# Fitting a helical minibinder to a methyltransferase surface

A protein surface that mixes small nonpolar groups with charged side chains poses a double problem. A partner must fit closely enough to displace water from the first while leaving the second solvated or paired. The site considered here, on the methylated-DNA--[protein]-cysteine S-methyltransferase of Peptoniphilaceae, is such a surface, and its partner is a minibinder of 78 residues.

Target sequence: MKTKNETIYVAYIDTPLGVIKIEATDRLILSLTFASEAGPSNPNDLCEEATQALRAYFSGKRKTFDLPLKEASSAFAKKVYAETKKIPFGERRCYGEIARAVGSPGAARAVGVALSKNPHIIAVPCHRVVYKDGSVGHYAGGDEKKRALLAFERGVS

Starting binder: SDDEERLAAQLEYYPLVMRIGFEALKRRARRRARARGEDDSDAAVRREARRQLRLFRERLKRELPGFDSIDRKYFAAQ

Predicted starting complex, target first:
């Protein structure tokens, strides 16, 4: 949880899938989210680091992220995001696999809810979690972006 | 083969990127036309978005491996 006095820095980056808004403190990336358009920006060094990491990702040069992401407040969500980060670039897992990996077999629906609230798109690669039949689930900015990310990662690999 | 799988994925990806990108270009063109008091009809907006699509494609050629080959294939089929 951020304090009342903490400055929030903002940057926007154009990507092939749209604008991504970056919010950060001096120490943590608070969020990476799709935005309908760029707005006023106030970037710091951490925003610049996230910008470069995202550019490298969309050009195929970077497959993993080591940004200091603000941790989830829920113990369950922390586990879900940690397991999701282990999914390699170009690979997929189903919600049930994640549920089993976090020690909660049968919790696939709860995994889906946690992933729908993912504050760090791409860096926590929730787009790599799909239904068992291969169909995509909900994704920030719509299912076309999720399908595009999956196809991108396979096409670069 | 790995090359065939990569090509198939790229052929899946490019129509999605083009559609997502074109919709974004139309929104931007409409906002600019309205801000300038210019023609913001669907026809005018689509025409400007198509004009800007060439710049978008050039950016993708720089950023995406294999895009130039896939872009030529995609647009030759239209």
């Amino acid at each position: 949880m951020k304090t009342k006095n903490e400055t929030i820095y903002v940057a926007y980056i154009d990507t092939p899938l749209g604008v991504i808004k970056i919010e950060a403190t001096d120490r943590l990336i608070l969020s990476l989210t799709f935005a309908s358009e760029a707005g006023p920006s106030n970037p710091n060094d951490l925003c610049e680091e996230a910008t470069q990491a995202l550019r490298a990702y969309f050009s195929g040069k970077r497959k993993t992220f080591d940004l200091p992401l603000k941790e989830a407040s829920s113990a369950f969500a922390k586990k879900v995001y940690a397991e999701t980060k282990k999914i390699p670039f170009g690979e997929r897992r189903c919600y049930g696999e994640i549920a089993r990996a976090v020690g909660s077999p049968g919790a696939a629906r709860a995994v889906g809810v946690a992933l729908s609230k993912n504050p760090h798109i791409i860096a926590v690669p929730c787009h790599r979690v799909v239904y068992k039949d291969g169909s995509v689930g909900h994704y920030a900015g719509g299912d076309e972006k999720k399908r595009a990310l999956l196809a991108f990662e396979r096409g670069v690999s | 083969s790995d090359d065939e799988e990569r090509l198939a994925a790229q052929l899946e990806y490019y129509p999605l990127v083009m559609r997502i990108g074109f919709e974004a270009l139309k929104r931007r063109a409409r906002r600019r036309a309205r801000a300038r008091g210019e023609d913001d009809s669907d026809a005018a907006v689509r025409r400007e978005a198509r004009r800007q699509l060439r710049l978008f494609r050039e950016r993708l050629k720089r950023e995406l491996p294999g895009f130039d080959s896939i872009d030529r294939k995609y647009f030759a089929a239209q």

The binder's first helix lies along the target helix that includes E144 through G155, and its second helix meets the target loop at P16. All structures and changes in binding described here come from computation, not experiment. Each candidate is made from, and compared with, the best design so far, called the template.

## 1. G66P

With G66P introduced, the predicted affinity of the binder for the target rises. The glycine, in the binder's third helix, makes no lasting contact, whereas proline grazes target S59, and the neighboring binder residue F67 now rests on target G155 and V156. Proline restricts the backbone and may help by positioning this segment. The candidate becomes the template.

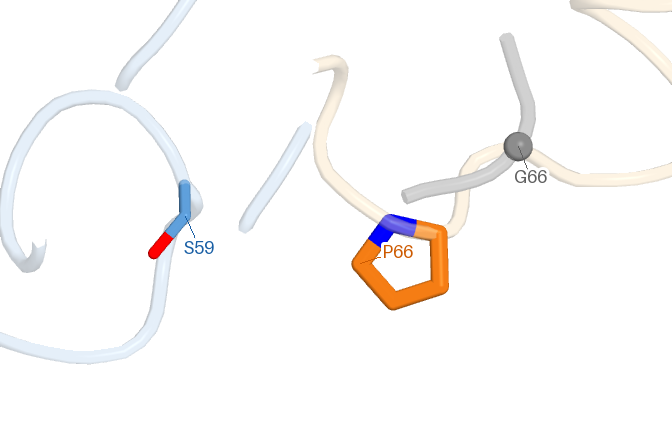
G66P near target S59, with the old side chain in gray, the new one in orange and target residues in blue. Here and below, any dashes link polar atoms that lie close in one sampled model; a bond that most other predictions lack is treated as absent in the text.

## 2. E5W and V17W

The E5W/V17W variant is expected to bind far more weakly than the template. In the template's first helix, E5 brushes target R154 and V17 sits against target P16. The variant cannot be placed reliably on the target. An indole may be too large for the space valine occupies, but the two effects cannot be separated. Neither substitution is kept.

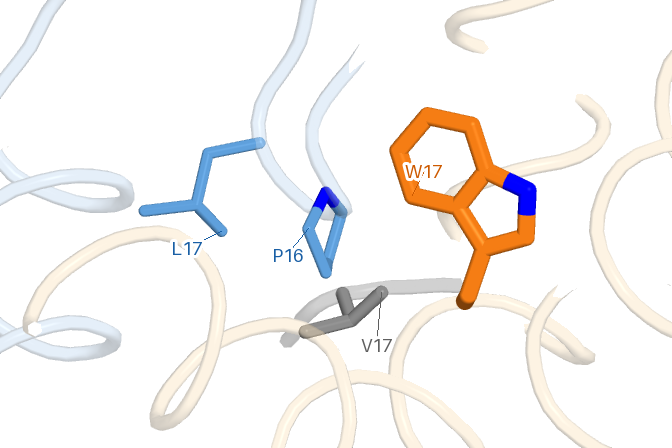
V17W laid onto the template's pose, with target P16 and L17.

## 3. Y13F

In predicted binding, the Y13F variant is improved. Either ring reaches from the first helix to target A148, A151 and F152, and with phenylalanine present, binder V17 also meets target L17. Removing the hydroxyl plausibly spares a polar group an unfavorable place beside a nonpolar patch, while preserving the ring that covers it. Y13F is carried forward.

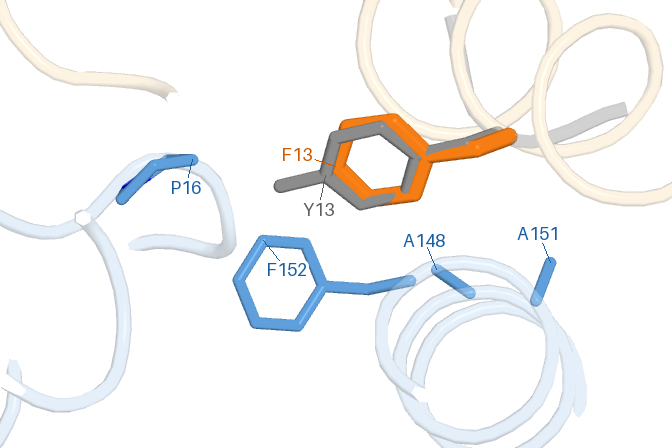
Y13F with target P16, A148, A151 and F152.

## 4. F13I

With F13I introduced, the computed affinity falls sharply. The phenyl ring spans target A148, A151 and F152, but isoleucine yields no dependable model of the complex. Both residues are hydrophobic, so the difference probably lies in shape: a shorter, β-branched chain cannot reproduce a broad, flat face. The template keeps F13.

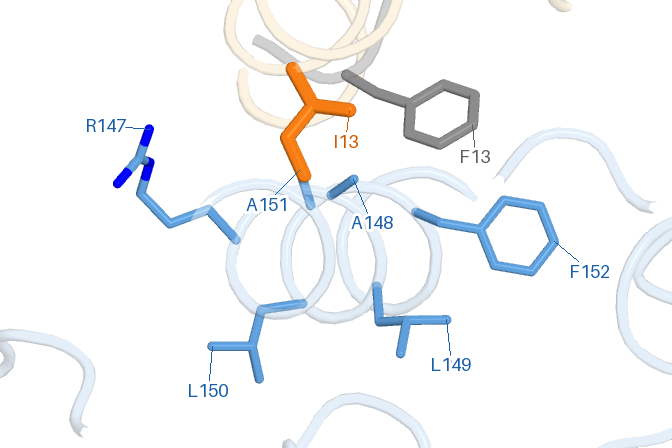
F13I laid onto the template's pose, with target R147 through F152.

## 5. P65V

The P65V variant is predicted to bind more weakly than the template. This third-helix proline lies against target S59 and F152, whereas valine only skims S59. Binder P66 settles onto target S59, but binder V17 loses target L17. The proline ring may supply both a contact surface and a backbone geometry that valine lacks. P65 stays.

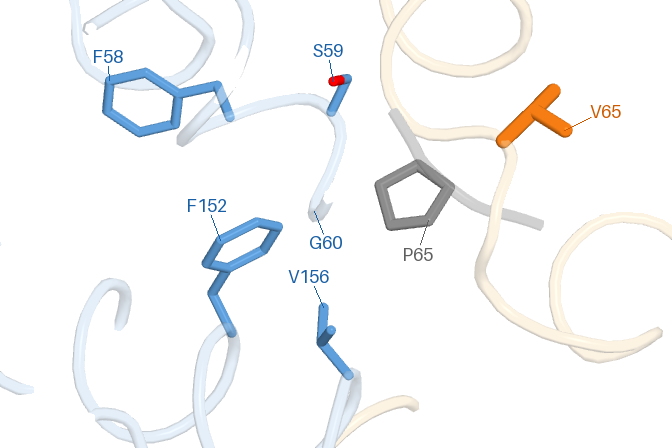
P65V with target F58, S59, G60, F152 and V156.

## 6. E12H

Modelled binding is severely impaired by E12H. The first-helix glutamate rests against target A151, while the histidine variant has no well-defined placement. A rigid imidazole may fit less readily than a flexible chain, and it also removes a negative charge, but the known contact does not explain so large a loss. The substitution is dropped.

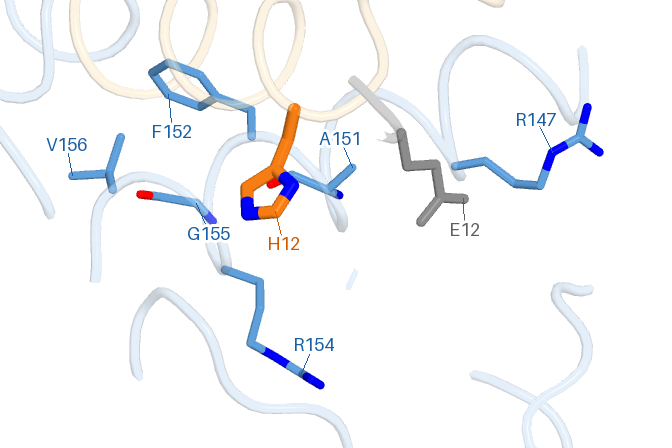
E12H laid onto the template's pose, with target R147, A151, F152, R154, G155 and V156.

## 7. L16K and E63R

With L16K and E63R introduced, the predicted affinity falls steeply. Binder L16, in the first helix, nestles against target E144, R147 and A148, while E63, in the second, only grazes target F58 and S59. No trustworthy complex emerges for the pair. Charged residues have hydrocarbon stems that leucine can cover, and lysine would bring positive charge close to target R147, although E63R may share the blame. Both are discarded.

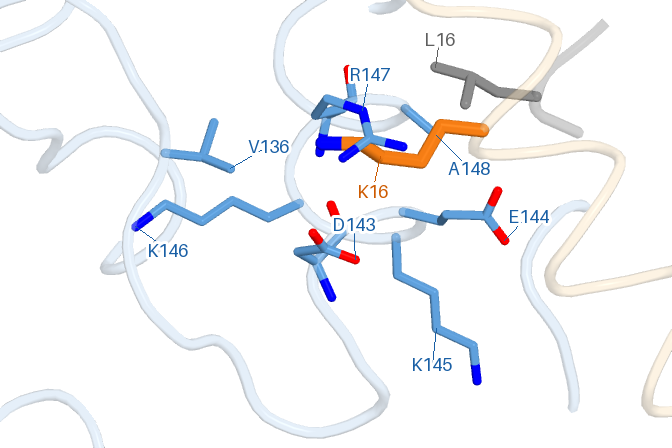
L16K laid onto the template's pose, with target V136 and D143 through A148.

## 8. R6N

Weaker binding than the template's is expected of the R6N variant. Arginine, early in the first helix, lies across target G155 and S157. Asparagine exchanges this packing for a hydrogen bond to the S157 backbone, and binder P65 gains contact with target V156. A hydrogen bond must compete with water and may not repay the lost packing. The template is unchanged.

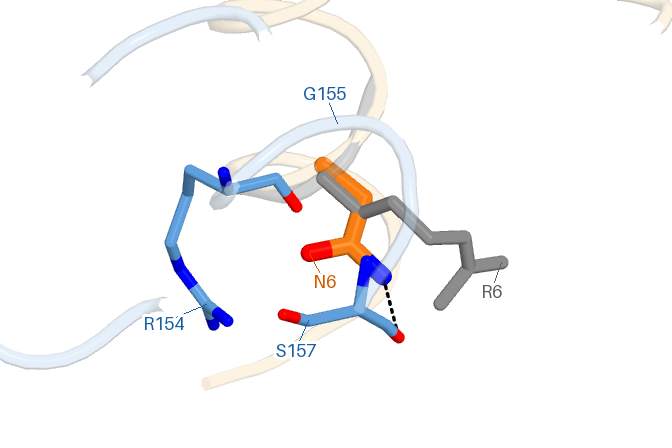
R6N with target R154, G155 and S157.

## 9. A9E and L60W

In computed binding, the A9E/L60W variant is greatly impaired. In the template, first-helix A9 fits against target A151 and R154, and second-helix L60 covers target P16. The variant's position is too uncertain to assign contacts. Both substitutions add bulk where the surfaces already meet, and glutamate adds charge, so either could disrupt the fit. Neither is retained.

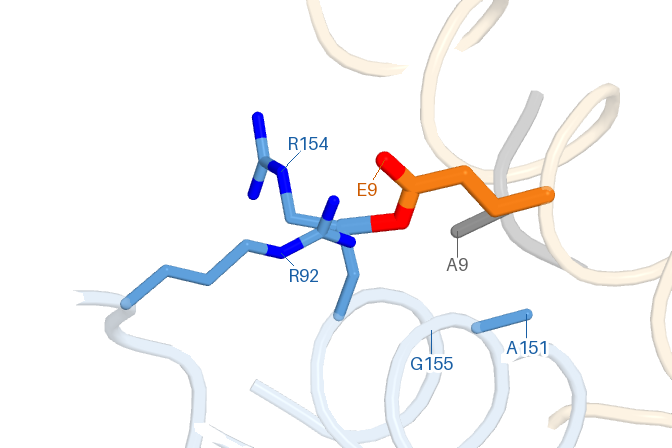
A9E with target R92, A151, R154 and G155.

## 10. R6W

With R6W introduced, the modelled affinity drops a long way. Arginine contacts target G155 and S157, but tryptophan gives no credible bound arrangement. A flexible chain can bend along the target's backbone, whereas a large, rigid indole may obstruct the approach of the helix. The candidate is set aside.

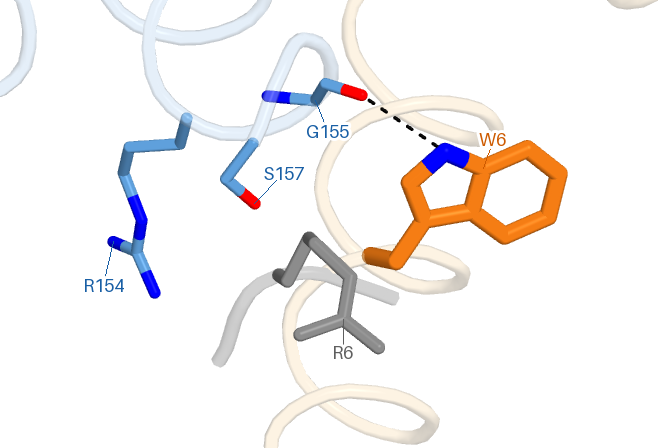
R6W with target R154, G155 and S157.

## 11. E5R

The E5R variant is expected to bind about as well as the template. In the current template, E5 forms a salt bridge with target R154, whereas arginine finds no persistent partner. That charge reversal costs so little suggests a solvent-exposed ion pair of small net value. The template keeps E5.

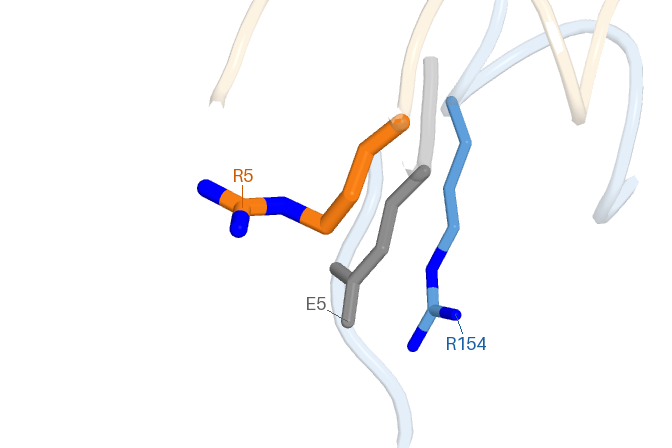
E5R beside target R154.

## 12. F13L and F56T

Predicted binding is badly impaired in the F13L/F56T variant. Binder F13 covers target A148, A151 and F152, while F56, in the second helix, makes only glancing contact with target P16. Without these rings, no reliable complex is obtained. The result resembles F13I and is consistent with a need for an aromatic face at position 13, although F56T may contribute. Neither change is kept.

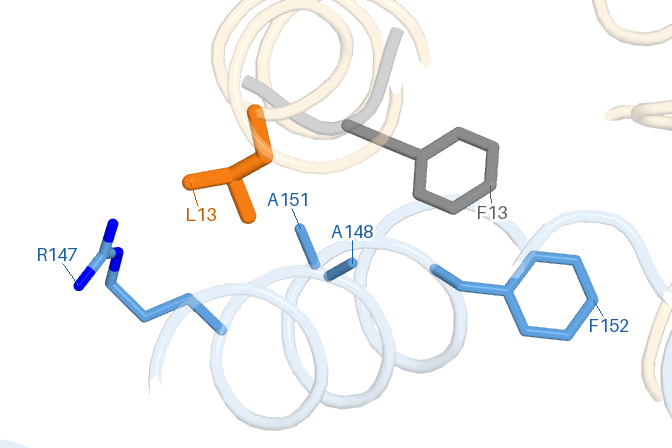
F13L laid onto the template's pose, with target R147, A148, A151 and F152.

## 13. A9L and F13L

With A9L and F13L introduced, the computed affinity falls heavily. Binder A9 and F13 lie a helical turn apart and both touch target A151, but the contacts of the two leucines cannot be established. Enlarging one side chain apparently does not make up for trimming the other, though the cost of each is unknown. The template stands.

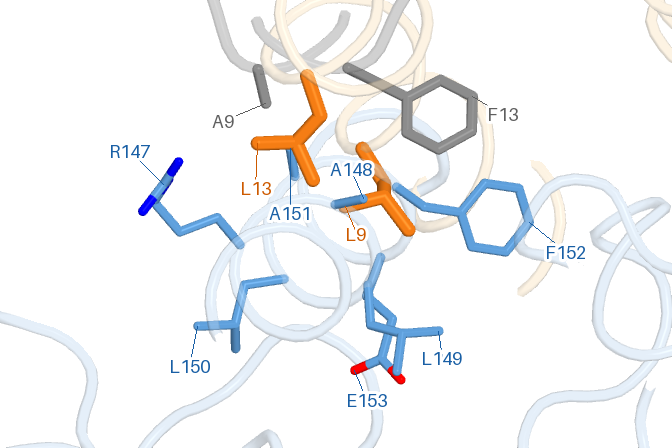
F13L and A9L laid onto the template's pose, with target R147 through E153.

## 14. Q10E and R31L

The Q10E/R31L variant is predicted to bind much more weakly than the template. In the binder's first helix, Q10 hydrogen-bonds to the backbone of target G155, and R31 forms a salt bridge with target E37. The variant's binding mode is unresolved. Glutamate lacks glutamine's amide donor and leucine cannot form an ion pair, so either loss could matter. Both substitutions are dropped.

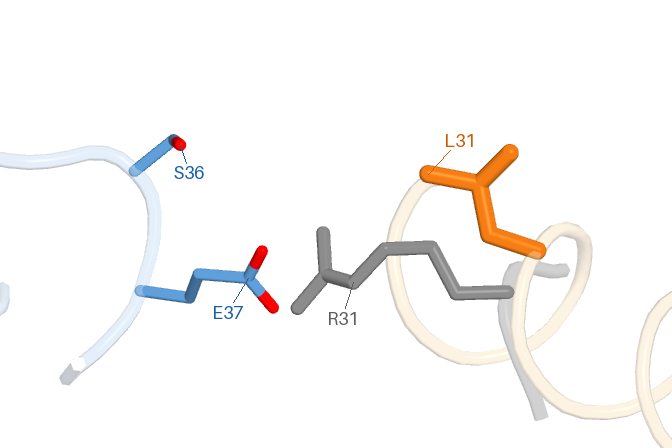
R31L laid onto the template's pose, with target S36 and E37.

## 15. R6V

In modelled binding, the R6V variant is improved. Valine keeps the contact with target G155 and gives up S157. Elsewhere, binder F56, L64 and P66 gain packing against target P16, F58 and S59, respectively, while binder V17, P65 and F67 lose it with target L17, S59 and F152.

Taken with R6N and R6W, this suggests that a compact nonpolar group suits the surface beside the target's glycine, though the wider rearrangement may also contribute. The candidate becomes the template.

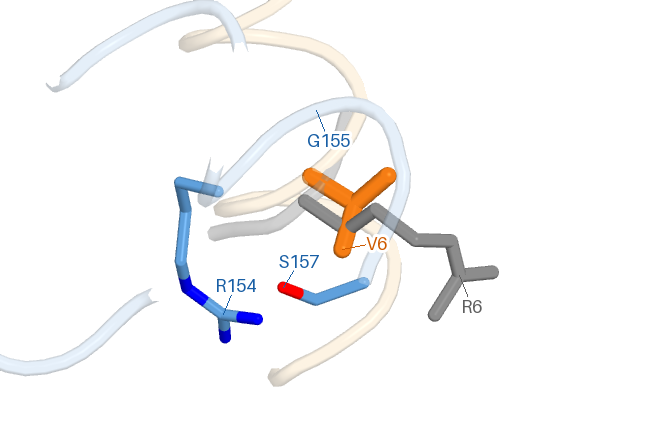
R6V with target R154, G155 and S157.

## 16. F56R and L64F

With F56R and L64F introduced, the predicted affinity rises. At binder position 56, packing against target P16 gives way to a salt bridge with target D14 and a hydrogen bond to the backbone of target T15. In the binder's loop, F64 keeps leucine's contacts with target P16 and F58 and extends to T15. Binder P66 also gains target F152.

Polar pairing and broader nonpolar coverage may complement each other here, but neither substitution is tested alone. Both are carried forward.

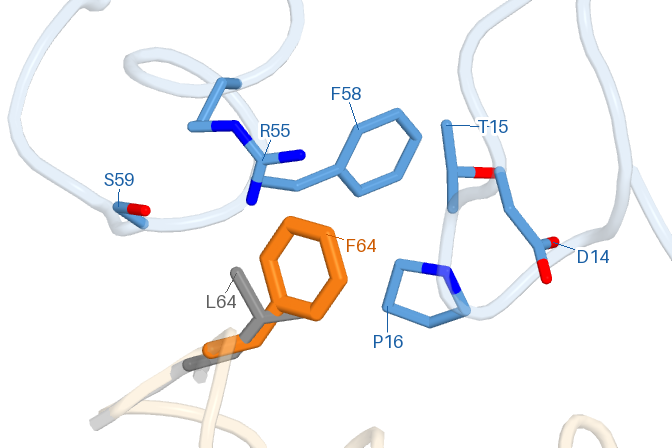
L64F with target D14, T15, P16, R55, F58 and S59.

## 17. R28H

Binding on par with the template is expected of the R28H variant. Arginine, late in the first helix, only brushes target E37. Histidine lies more fully against it and hydrogen-bonds to the backbone of target S36. The added contacts bring no evident gain, perhaps because they replace equally good ones with water. R28 stays.

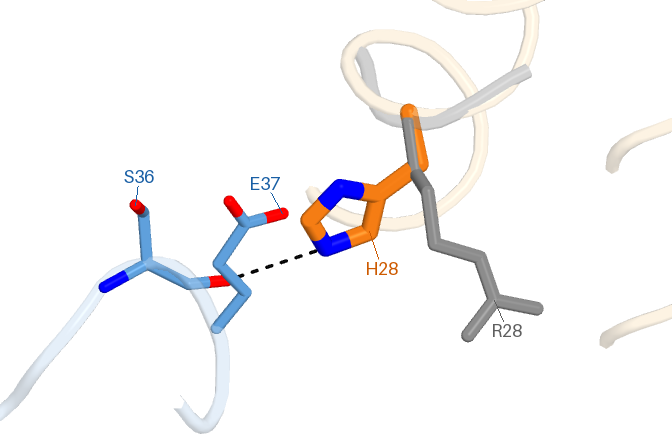
R28H with target S36 and E37.

## 18. R19K

Computed binding is essentially unchanged by R19K. Both side chains extend from the first helix to lie against target E144 and form a salt bridge with it. An ammonium group appears to serve here about as well as a guanidinium. The template retains R19.

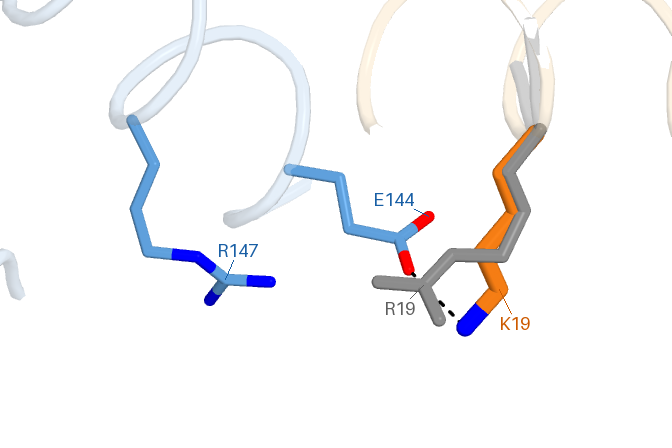
R19K with target E144 and R147.

## What the target asks of a binder

The best design carries R6V, Y13F, F56R, L64F and G66P. It is predicted to bind far better than the starting binder, and its interface is modelled with confidence.

Final binder: SDDEEVLAAQLEFYPLVMRIGFEALKRRARRRARARGEDDSDAAVRREARRQLRLRRERLKREFPPFDSIDRKYFAAQ

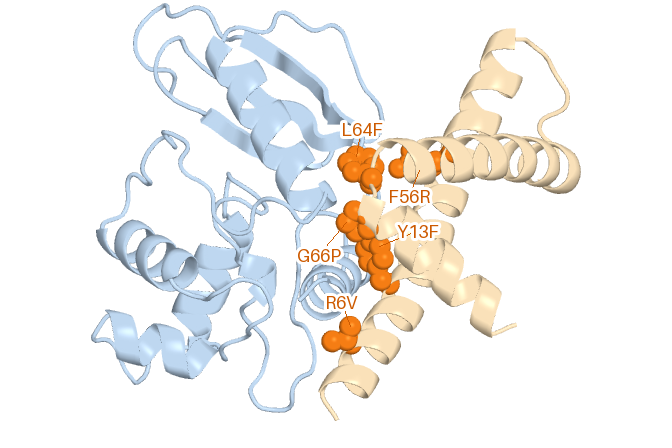
The whole final complex, with the target in pale blue, the binder in pale orange and side chains that differ from the start as orange spheres.

The predictions favor a closely fitted, largely nonpolar face on the binder's first helix. At its center, position 13 prefers phenylalanine over target A148, A151 and F152, and position 6 does best with a compact valine against target G155. Binder A9, L16 and V17 continue this face, although the case for keeping them rests on paired substitutions, and I20 extends it but is untested. At position 12, glutamate is strongly preferred to histidine.

Beyond that helix, the favored design covers target P16 and F58 with binder F64, directs R56 toward target D14, and has prolines at positions 65 and 66. It also keeps the amide of binder Q10 at the backbone of target G155, and positive charges at positions 19 and 31 opposite target E144 and E37. Positions 5 and 28 appear more permissive.

The predictions argue against replacing the ring at position 13 with an aliphatic chain, putting asparagine or tryptophan at position 6 and, less certainly, adding bulk or charge at positions 9, 16, 17 and 60. They favor side chains whose shape matches the surface over those that merely add hydrophobic area or another polar contact.